Side-chain swaps in an antibody Fv against a bacterial RNA-binding protein

The target is an RNA-binding protein from Deltaproteobacteria bacterium: MCQSTVYLRKEDGTQEEVLAEVASIIPEGGKLRLISLFGEEKVIDAQIEEIDLLEHKIMVRPLR

The starting Fv, with its heavy (H:) and light (L:) chains each numbered sequentially: VH: QVQLVESGGGVVRPGRSLRLSCAASGFTFSKFSMNWVRQAPGKGLEWVAYIYKDGSDKYYRDSVKGRFTISRDDSKNTLYLQMNSLRTEDTAVYYCARANLVDQGLFFVYFIMDVWGLGTTVTVSS VL: DIVMTQSPLSLSVTPGEPASISCRSSQSLVFTPAFSSLDWYLQKPGHSPQLLIYLASRRFSGVPDRFSGSGSGTEYTLKISRVEAEDVGVYYCMQNYLYPYTFGQGTKLEIK

Structure prediction before any mutation:
Amino acid sequence: MCQSTVYLRKEDGTQEEVLAEVASIIPEGGKLRLISLFGEEKVIDAQIEEIDLLEHKIMVRPLR
Amino acid sequence: QVQLVESGGGVVRPGRSLRLSCAASGFTFSKFSMNWVRQAPGKGLEWVAYIYKDGSDKYYRDSVKGRFTISRDDSKNTLYLQMNSLRTEDTAVYYCARANLVDQGLFFVYFIMDVWGLGTTVTVSS
Amino acid sequence: DIVMTQSPLSLSVTPGEPASISCRSSQSLVFTPAFSSLDWYLQKPGHSPQLLIYLASRRFSGVPDRFSGSGSGTEYTLKISRVEAEDVGVYYCMQNYLYPYTFGQGTKLEIK
């Protein structure tokens, strides 16, 4: 599995890196739990917007 | 071999407290998130609470928030539900359920409730 | 809260005949274009619930292939191609898209 970075698309259209080298994405009741290859976890209020495997990017957008 | 057994149910008056236990066996308890789900007599299923495997995150349905506390003790392989300020509408059979992760491809992982306990009955009446 | 509405609430089926149960959500459960956060459970008389279908269409381990799930968006269906006596019980759809997780009212399946 190619390792991807999760980016948050802000309302102004800019992107912010959330977590690099993501191994797992777990939906949790309106949140996403992101887990890196190294075990780092982040929980964010976001939905999947786009998955670009060729660019190794996962774009998420805010739920709020 | 994988088993969940609830205990601690009983008959109590409104305003009192009960603590439910859910004893786990046949699997590594500390690797799994857990849920409580209840079922009032003659009614459907109602999700109550969730706890992440390391205890870091807990979620509750609104009607029990502030009154119920989900917790776990991994050294005892036991899930708990502390129920304070009980009301008649809390009368139900309470099930614990194991949240397991299924890999759906790519890097997405999905929680399912794959193992359910036998249930313990809580009756809240005057 | 997401409201889950099942139809019918009761179903009486001749053994060997098909059955179909509908579940509608008050908002979309689509997590990705390929996946909806909708599970189906069966509670047999006197038993705890058991998982049948997850992610709208995937059969859980050990579930016979006469059970199938379909749907997306706000409309979901559980089908049993040929009902057997062991299929008696109450069927629940459940969403785990947003907290609180919510179940449909249940559909009681009986044998004629």
């Amino acid at each position: 599995m190619c390792q991807s970075t999760v980016y948050l698309r802000k309302e102004d259209g800019t992107q912010e890196e959330v977590l690099a080298e993501v191994a797992s994405i777990i939906p949790e009741g309106g949140k996403l739990r992101l887990i890196s290859l190294f075990g780092e976890e982040k929980v964010i209020d976001a939905q999947i917007e786009e998955i670009d495997l060729l660019e190794h990017k996962i774009m998420v957008r805010p739920l709020r | 071999q994988v088993q969940l057994v609830e205990s601690g149910g009983g008959v109590v008056r409104p305003g009192r407290s009960l603590r439910l236990s859910c004893a786990a066996s046949g699997f590594t308890f500390s690797k799994f998130s857990m849920n409580w789900v209840r079922q009032a007599p003659g009614k459907g299923l109602e999700w109550v609470a969730y706890i992440y495997k390391d205890g870091s995150d807990k979620y509750y349905r609104d009607s029990v928030k502030g009154r119920f506390t989900i917790s776990r003790d991994d050294s005892k392989n036991t899930l708990y539900l502390q129920m304070n300020s009980l009301r008649t509408e809390d009368t139900a059979v309470y099930y614990c359920a194991r949240a397991n992760l299924v890999d759906q491809g790519l890097f997405f992982v999905y929680f399912i409730m794959d193992v359910w306990g036998l249930g313990t009955t809580v009756t809240v009446s005057s | 809260d997401i409201v889950m509405t099942q139809s019918p609430l009761s179903l009486s089926v001749t053994p060997g005949e098909p059955a179909s149960i509908s579940c509608r959500s008050s908002q979309s459960l689509v997590f990705t274009p390929a996946f909806s956060s909708l599970d189906w459970y069966l509670q047999k008389p006197g038993h705890s619930p058991q998982l049948l279908i997850y992610l709208a269409s995937r059969r859980f381990s050990g579930v016979p292939d006469r059970f199938s799930g379909s749907g997306s968006g706000t409309e979901y269906t559980l089908k049993i191609s040929r009902v057997e006596a062991e299929d008696v019980g109450v069927y629940y759809c459940m969403q785990n898209y947003l907290y609180p997780y919510t179940f449909g009212q249940g559909t009681k399946l009986e044998i004629k």

All structures and binding changes here are computed, not measured, and reflect how a prediction model rates each variant's interface.

1. What is the expected binding outcome of L:Y97D? Probably unchanged binding, so the starting design remains the running best. In CDR-L3, L:Tyr97 makes a backbone-to-backbone hydrogen bond with target Gly30, and aspartate keeps it. A main-chain bond needs no particular side chain, which may explain the tolerance, even though L:Phe31 loses its contact with target Ile48.

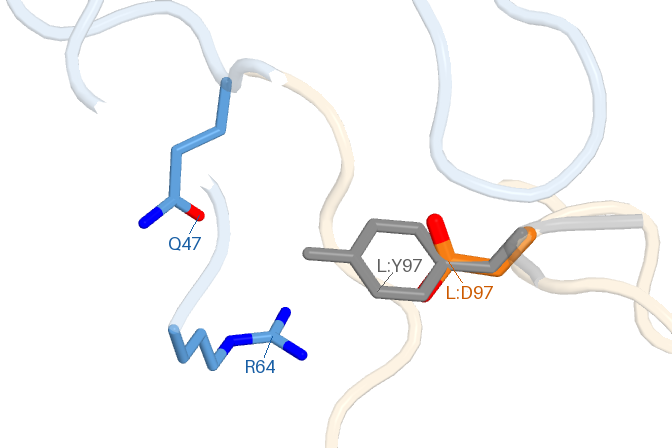
L:Y97D, with the old side chain in gray, the new one in orange, and target Gln47 and Arg64 in blue. These views use one predicted model apiece and draw its polar contacts as dashes; the text follows the consensus of the predictions, so the two can differ.

2. What verdict would you give H:D103R for binding the target? Very favourable: predicted binding rises sharply, and this mutant becomes the running best. H:Asp103 in CDR-H3 has no stable partner, whereas arginine reaches target Ser24 and hydrogen-bonds to it. The gain could come from that bond, from removing a negative charge near a target that is acidic overall, or from both.

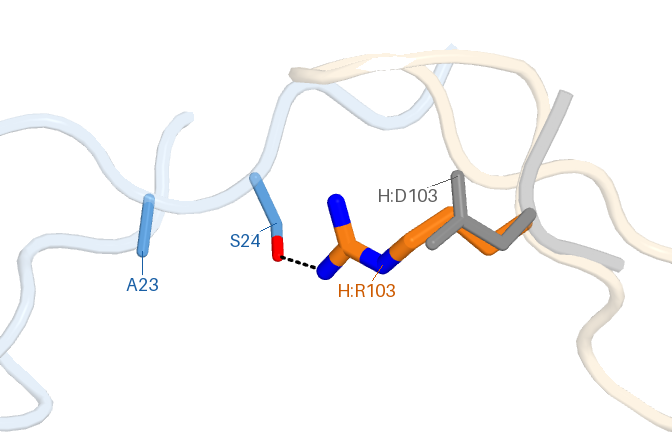
H:D103R, shown with target Ala23 and Ser24.

3. Should L:Y99F be considered a downgrade or an upgrade from the running best? A predicted upgrade, and it is carried forward. Either ring at this CDR-L3 position lies against target Glu28 and Gly29, with a main-chain hydrogen bond to the latter. The differences are elsewhere: H:Tyr50 now touches and hydrogen-bonds to target Glu28, while H:Phe111 leaves that residue and the like-charged H:Asp57 sits near it. H:Tyr59 also loses target Lys31. Removing the hydroxyl may let the neighbourhood settle more favourably.

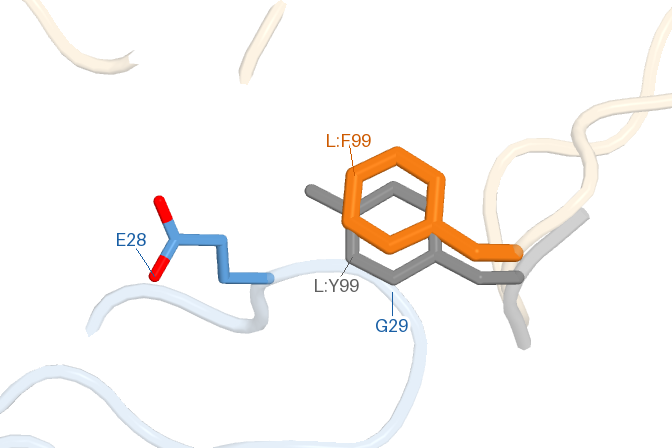
L:Y99F, shown with target Glu28 and Gly29.

4. If L:L98G were made, would you call the result a stronger or weaker binder? Weaker, by prediction, so leucine stays. L:Leu98 in CDR-L3 only grazes target Gly29 and Gly30, and glycine does the same, so the contacts do not explain the loss. One possibility is that glycine loosens a loop in which both flanking residues make backbone hydrogen bonds to the target.

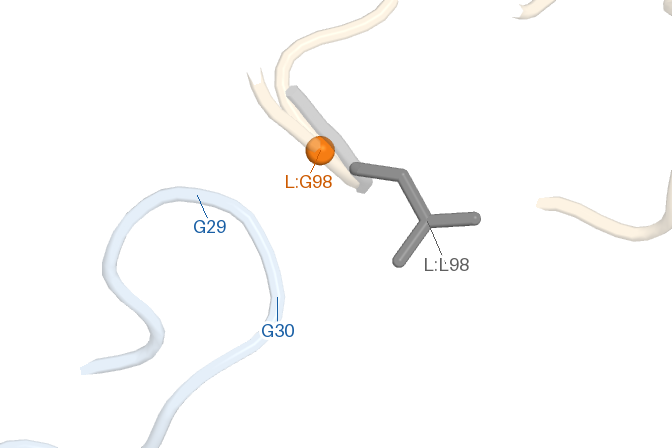
L:L98G, shown with target Gly29 and Gly30.

5. Should I prioritize H:F111L when choosing which binders to make? There is no particular reason to: modelled binding is about the same, and the swap is not kept. Leucine rests against target Ile26 just as H:Phe111 does, and H:Tyr59 regains contact with target Lys31. This CDR-H3 position seems content with a hydrophobic side chain, whether or not it is aromatic.

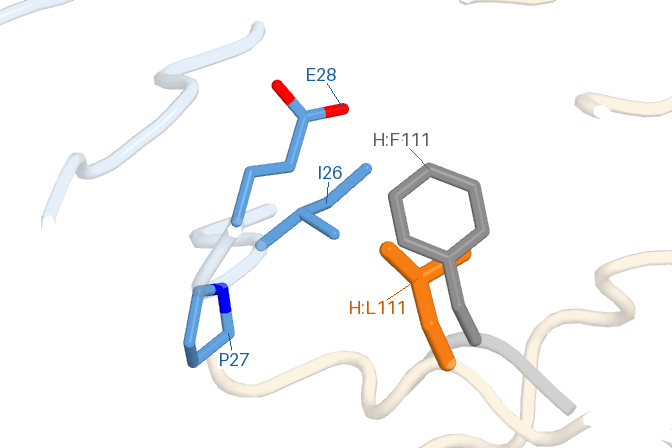
H:F111L, shown with target Ile26, Pro27 and Glu28.

6. Imagine a mutant that differs from the running best only by H:Y59K. How would its affinity compare? It is predicted to be lower, so tyrosine is retained. In the running best, H:Tyr59 of CDR-H2 leans on target Glu28. Lysine gives up that contact and places its positive charge near target Lys31. Lost packing and repulsion plausibly both contribute: a nearby acid does not guarantee a salt bridge when a basic residue is also within reach.

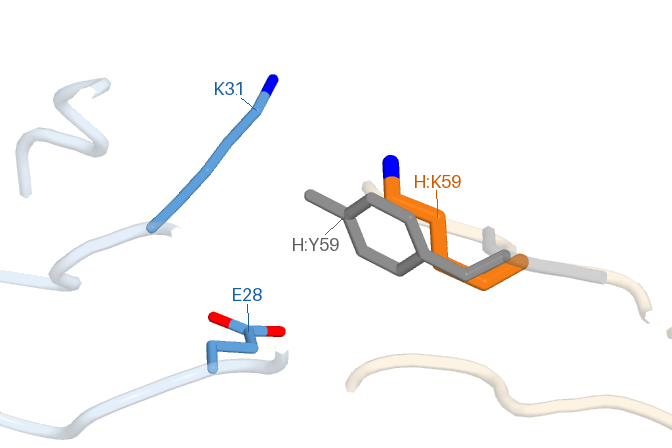
H:Y59K, shown with target Glu28 and Lys31.

7. What is the expected binding outcome of H:Y52H? Probably diminished binding, and the running best stands. H:Tyr52 in CDR-H2 lies against target Arg33 and Glu41 and hydrogen-bonds to the glutamate. Histidine hydrogen-bonds to both but packs against only the arginine. Meanwhile, H:Tyr59 replaces H:Tyr50 as hydrogen-bond partner to target Glu28. The extra bond apparently fails to repay the smaller ring's reduced coverage or the rearrangement nearby.

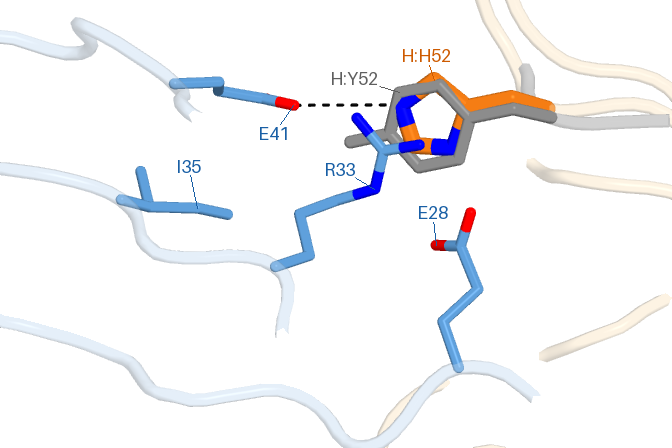
H:Y52H, shown with target Glu28, Arg33, Ile35 and Glu41.

8. What verdict would you give H:V109E for binding the target? Favourable: computed binding goes up, making this the running best. H:Val109 in CDR-H3 pairs its backbone with that of target Ile25, in a strand. Glutamate preserves this pairing and adds both packing and a hydrogen bond with target Ser24. A serine hydroxyl is a good donor for a carboxylate, so the longer, polar side chain probably reinforces the main-chain link.

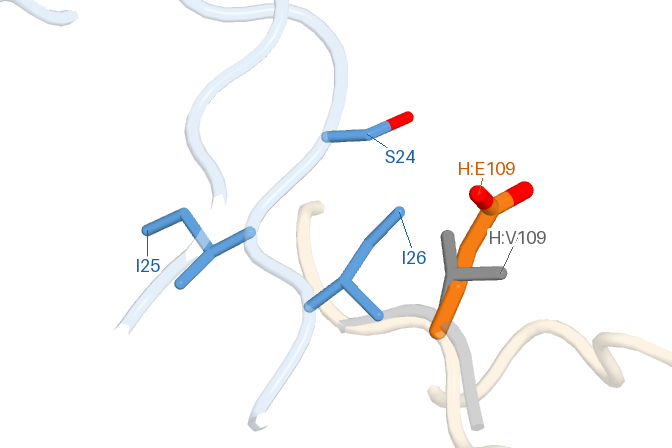
H:V109E, shown with target Ser24, Ile25 and Ile26.

9. Should H:L101V be considered a downgrade or an upgrade? It is essentially a lateral move in predicted binding, and is not adopted. H:Leu101 in CDR-H3 sits against target Ile26, which the shorter valine hardly reaches. However, H:Glu109 now contacts that isoleucine, and H:Tyr110 meets target Pro27. These neighbours may make up for the missing carbon.

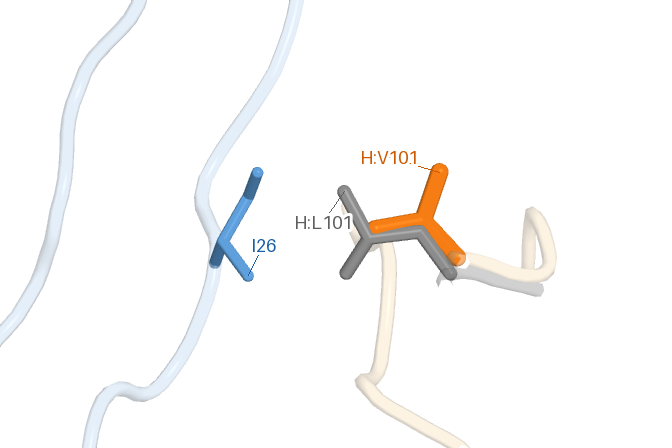
H:L101V, shown with target Ile26.

10. If H:Y110F were made, would you call the result a stronger or weaker binder? Stronger, according to the model, and the swap joins the running best. H:Tyr110 in CDR-H3 has no lasting contact with the target, but phenylalanine settles against target Pro27. Aromatic rings pair well with proline, and without a hydroxyl to keep solvated, this ring may fit more easily against the nonpolar surface.

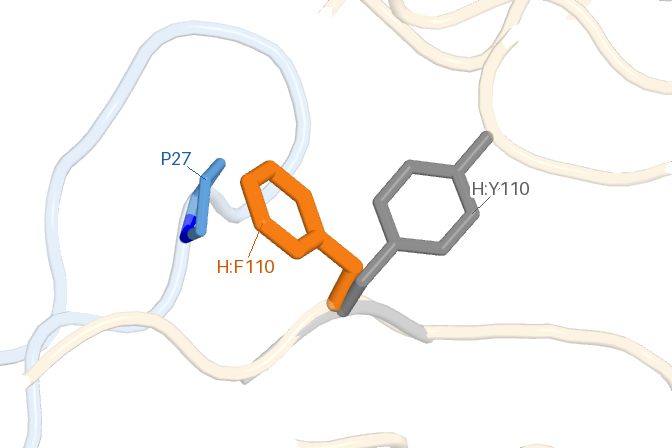
H:Y110F, shown with target Pro27.

11. Should I prioritize H:R103T when choosing which binders to make? Not especially: expected binding is roughly unchanged, and arginine stays. H:Arg103 now hydrogen-bonds to target Ser24 and the backbone of target Ala23, while threonine holds on to neither. Elsewhere, H:Phe107 loses target Ser4, H:Glu109 gains packing against target Ser24, and H:Tyr59 meets target Lys31. The arginine's bonds thus look dispensable here. Perhaps the earlier gain came mostly from removing aspartate, or perhaps H:Glu109 now secures this part of the strand.

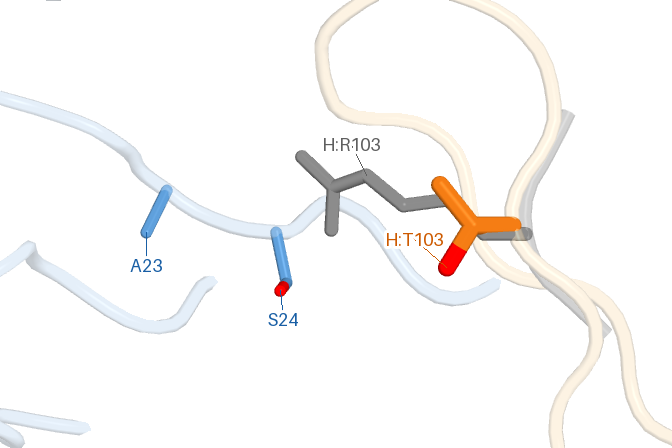
H:R103T, shown with target Ala23 and Ser24.

12. Imagine a mutant that differs from the running best only by H:D57N. How would its affinity compare? Predicted affinity is comparable, so the swap is left out. H:Asp57 in CDR-H2 forms a salt bridge with target Arg33 but also lies near the negative charge of target Glu28. Neutral asparagine merely brushes both. An attraction and a repulsion disappear together, and their effects may roughly cancel.

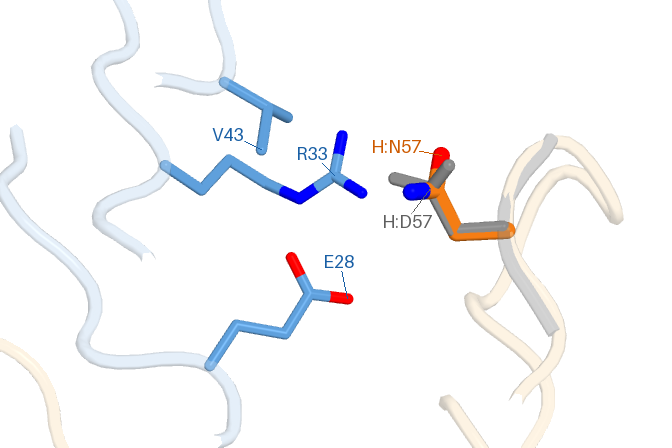
H:D57N, shown with target Glu28, Arg33 and Val43.

13. What is the expected binding outcome of L:Y97V? Probably unchanged binding, leaving the running best as it is. Valine maintains the main-chain hydrogen bond to target Gly30, and H:Phe111 picks up a contact with target Glu28. Aromatic, acidic and branched side chains have now fared alike at this position, which suggests that its contribution comes through the backbone.

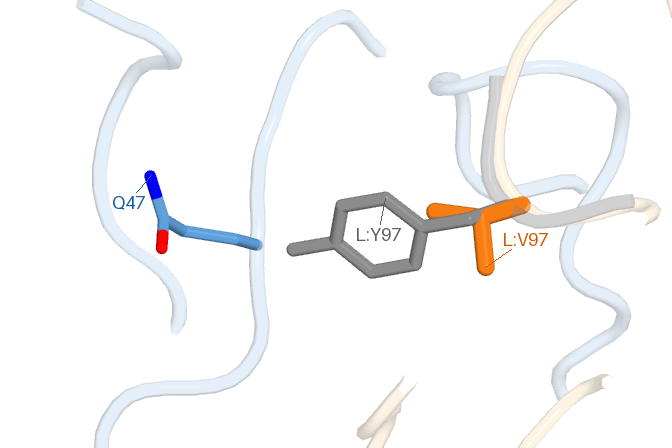
L:Y97V, shown with target Gln47.

14. What verdict would you give L:L98I for binding the target? Neutral: predicted binding is flat, and leucine is kept. Isoleucine fits more closely against target Gly29 and Gly30 than L:Leu98 does, without evident benefit. Taken with the glycine mutant, this suggests that a substantial side chain here matters more for the loop's shape than for touching the target.

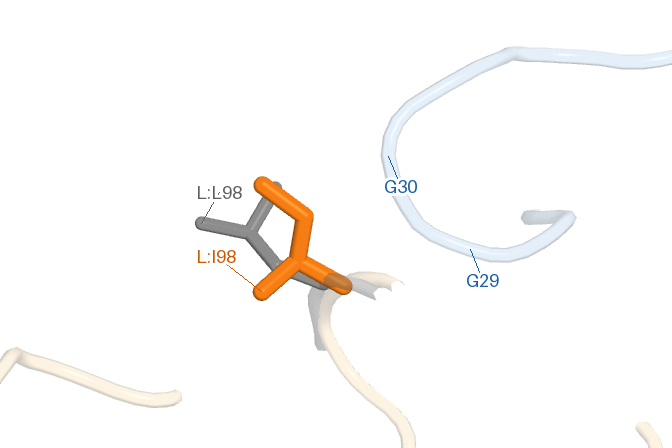
L:L98I, shown with target Gly29 and Gly30.

15. Should H:D57V be considered a downgrade or an upgrade? Neither: modelled binding is about level, so aspartate remains. Valine trades the salt bridge to target Arg33 for a glancing contact and removes the like-charge pairing with target Glu28. As with asparagine, the result implies that a negative charge between these two target residues brings little net benefit.

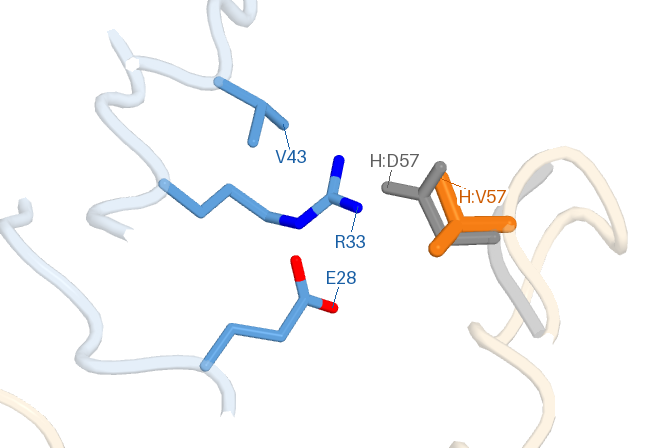
H:D57V, shown with target Glu28, Arg33 and Val43.

16. If L:A34E were made, would you call the result a stronger or weaker binder? Neither: it is predicted to be comparable, and is not carried forward. L:Ala34 in CDR-L1 makes no consistent contact with the target, nor does glutamate, so the added charge probably has little to act on. H:Tyr59 gains a contact with target Lys31, to no clear effect.

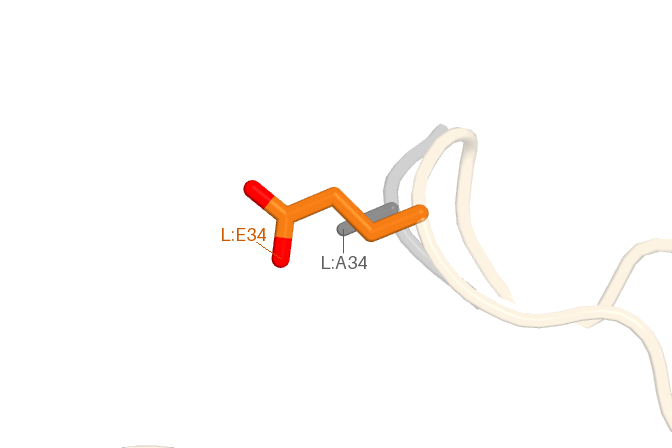
L:A34E, with no target residue close enough to be drawn.

The best design overall combines H:D103R, H:V109E, H:Y110F and L:Y99F. Its interface is modelled with confidence, and its predicted binding is far better than that of the start.

Its sequence is: VH: QVQLVESGGGVVRPGRSLRLSCAASGFTFSKFSMNWVRQAPGKGLEWVAYIYKDGSDKYYRDSVKGRFTISRDDSKNTLYLQMNSLRTEDTAVYYCARANLVRQGLFFEFFIMDVWGLGTTVTVSS VL: DIVMTQSPLSLSVTPGEPASISCRSSQSLVFTPAFSSLDWYLQKPGHSPQLLIYLASRRFSGVPDRFSGSGSGTEYTLKISRVEAEDVGVYYCMQNYLFPYTFGQGTKLEIK

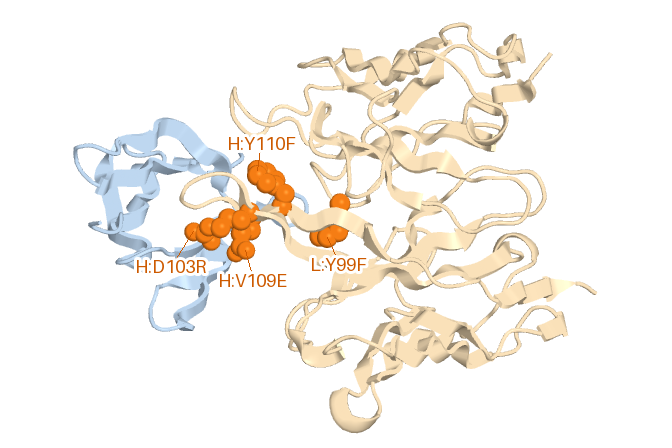
The final complex, with the target in pale blue, the binder in pale orange, and the side chains that differ from the start as orange spheres.

The predictions favour a binder whose CDR-H3 pairs with the backbone of target Ile25, through H:Phe107 and H:Glu109, and covers the surrounding nonpolar surface. H:Leu106, H:Phe107 and H:Phe108 together meet target Ile25, Ile48, Ile51, Leu53 and Ile58, while L:Phe31 meets target Pro27, Leu32 and Ile48. These four hydrophobic residues are never swapped, so their importance is inferred from contacts alone. Target Ile26 accepts somewhat smaller hydrophobic partners at H:101 and H:111.

Around this core, the model prefers glutamate to valine at H:109, beside target Ser24, and phenylalanine to tyrosine at both H:110, against target Pro27, and L:99, against target Glu28 and Gly29. At H:103 it strongly prefers arginine to aspartate, though threonine does about as well as arginine in the final design. Tyrosines at H:50 and H:52 appear to suit the charged patch of target Glu28, Arg33 and Glu41 by offering both packing and hydrogen bonds. H:57, L:34 and L:97 tolerate the replacements tried, and L:98 takes leucine or isoleucine. The choices the predictions disfavour are aspartate at H:103, histidine at H:52, glycine at L:98, and lysine at H:59 beside target Lys31.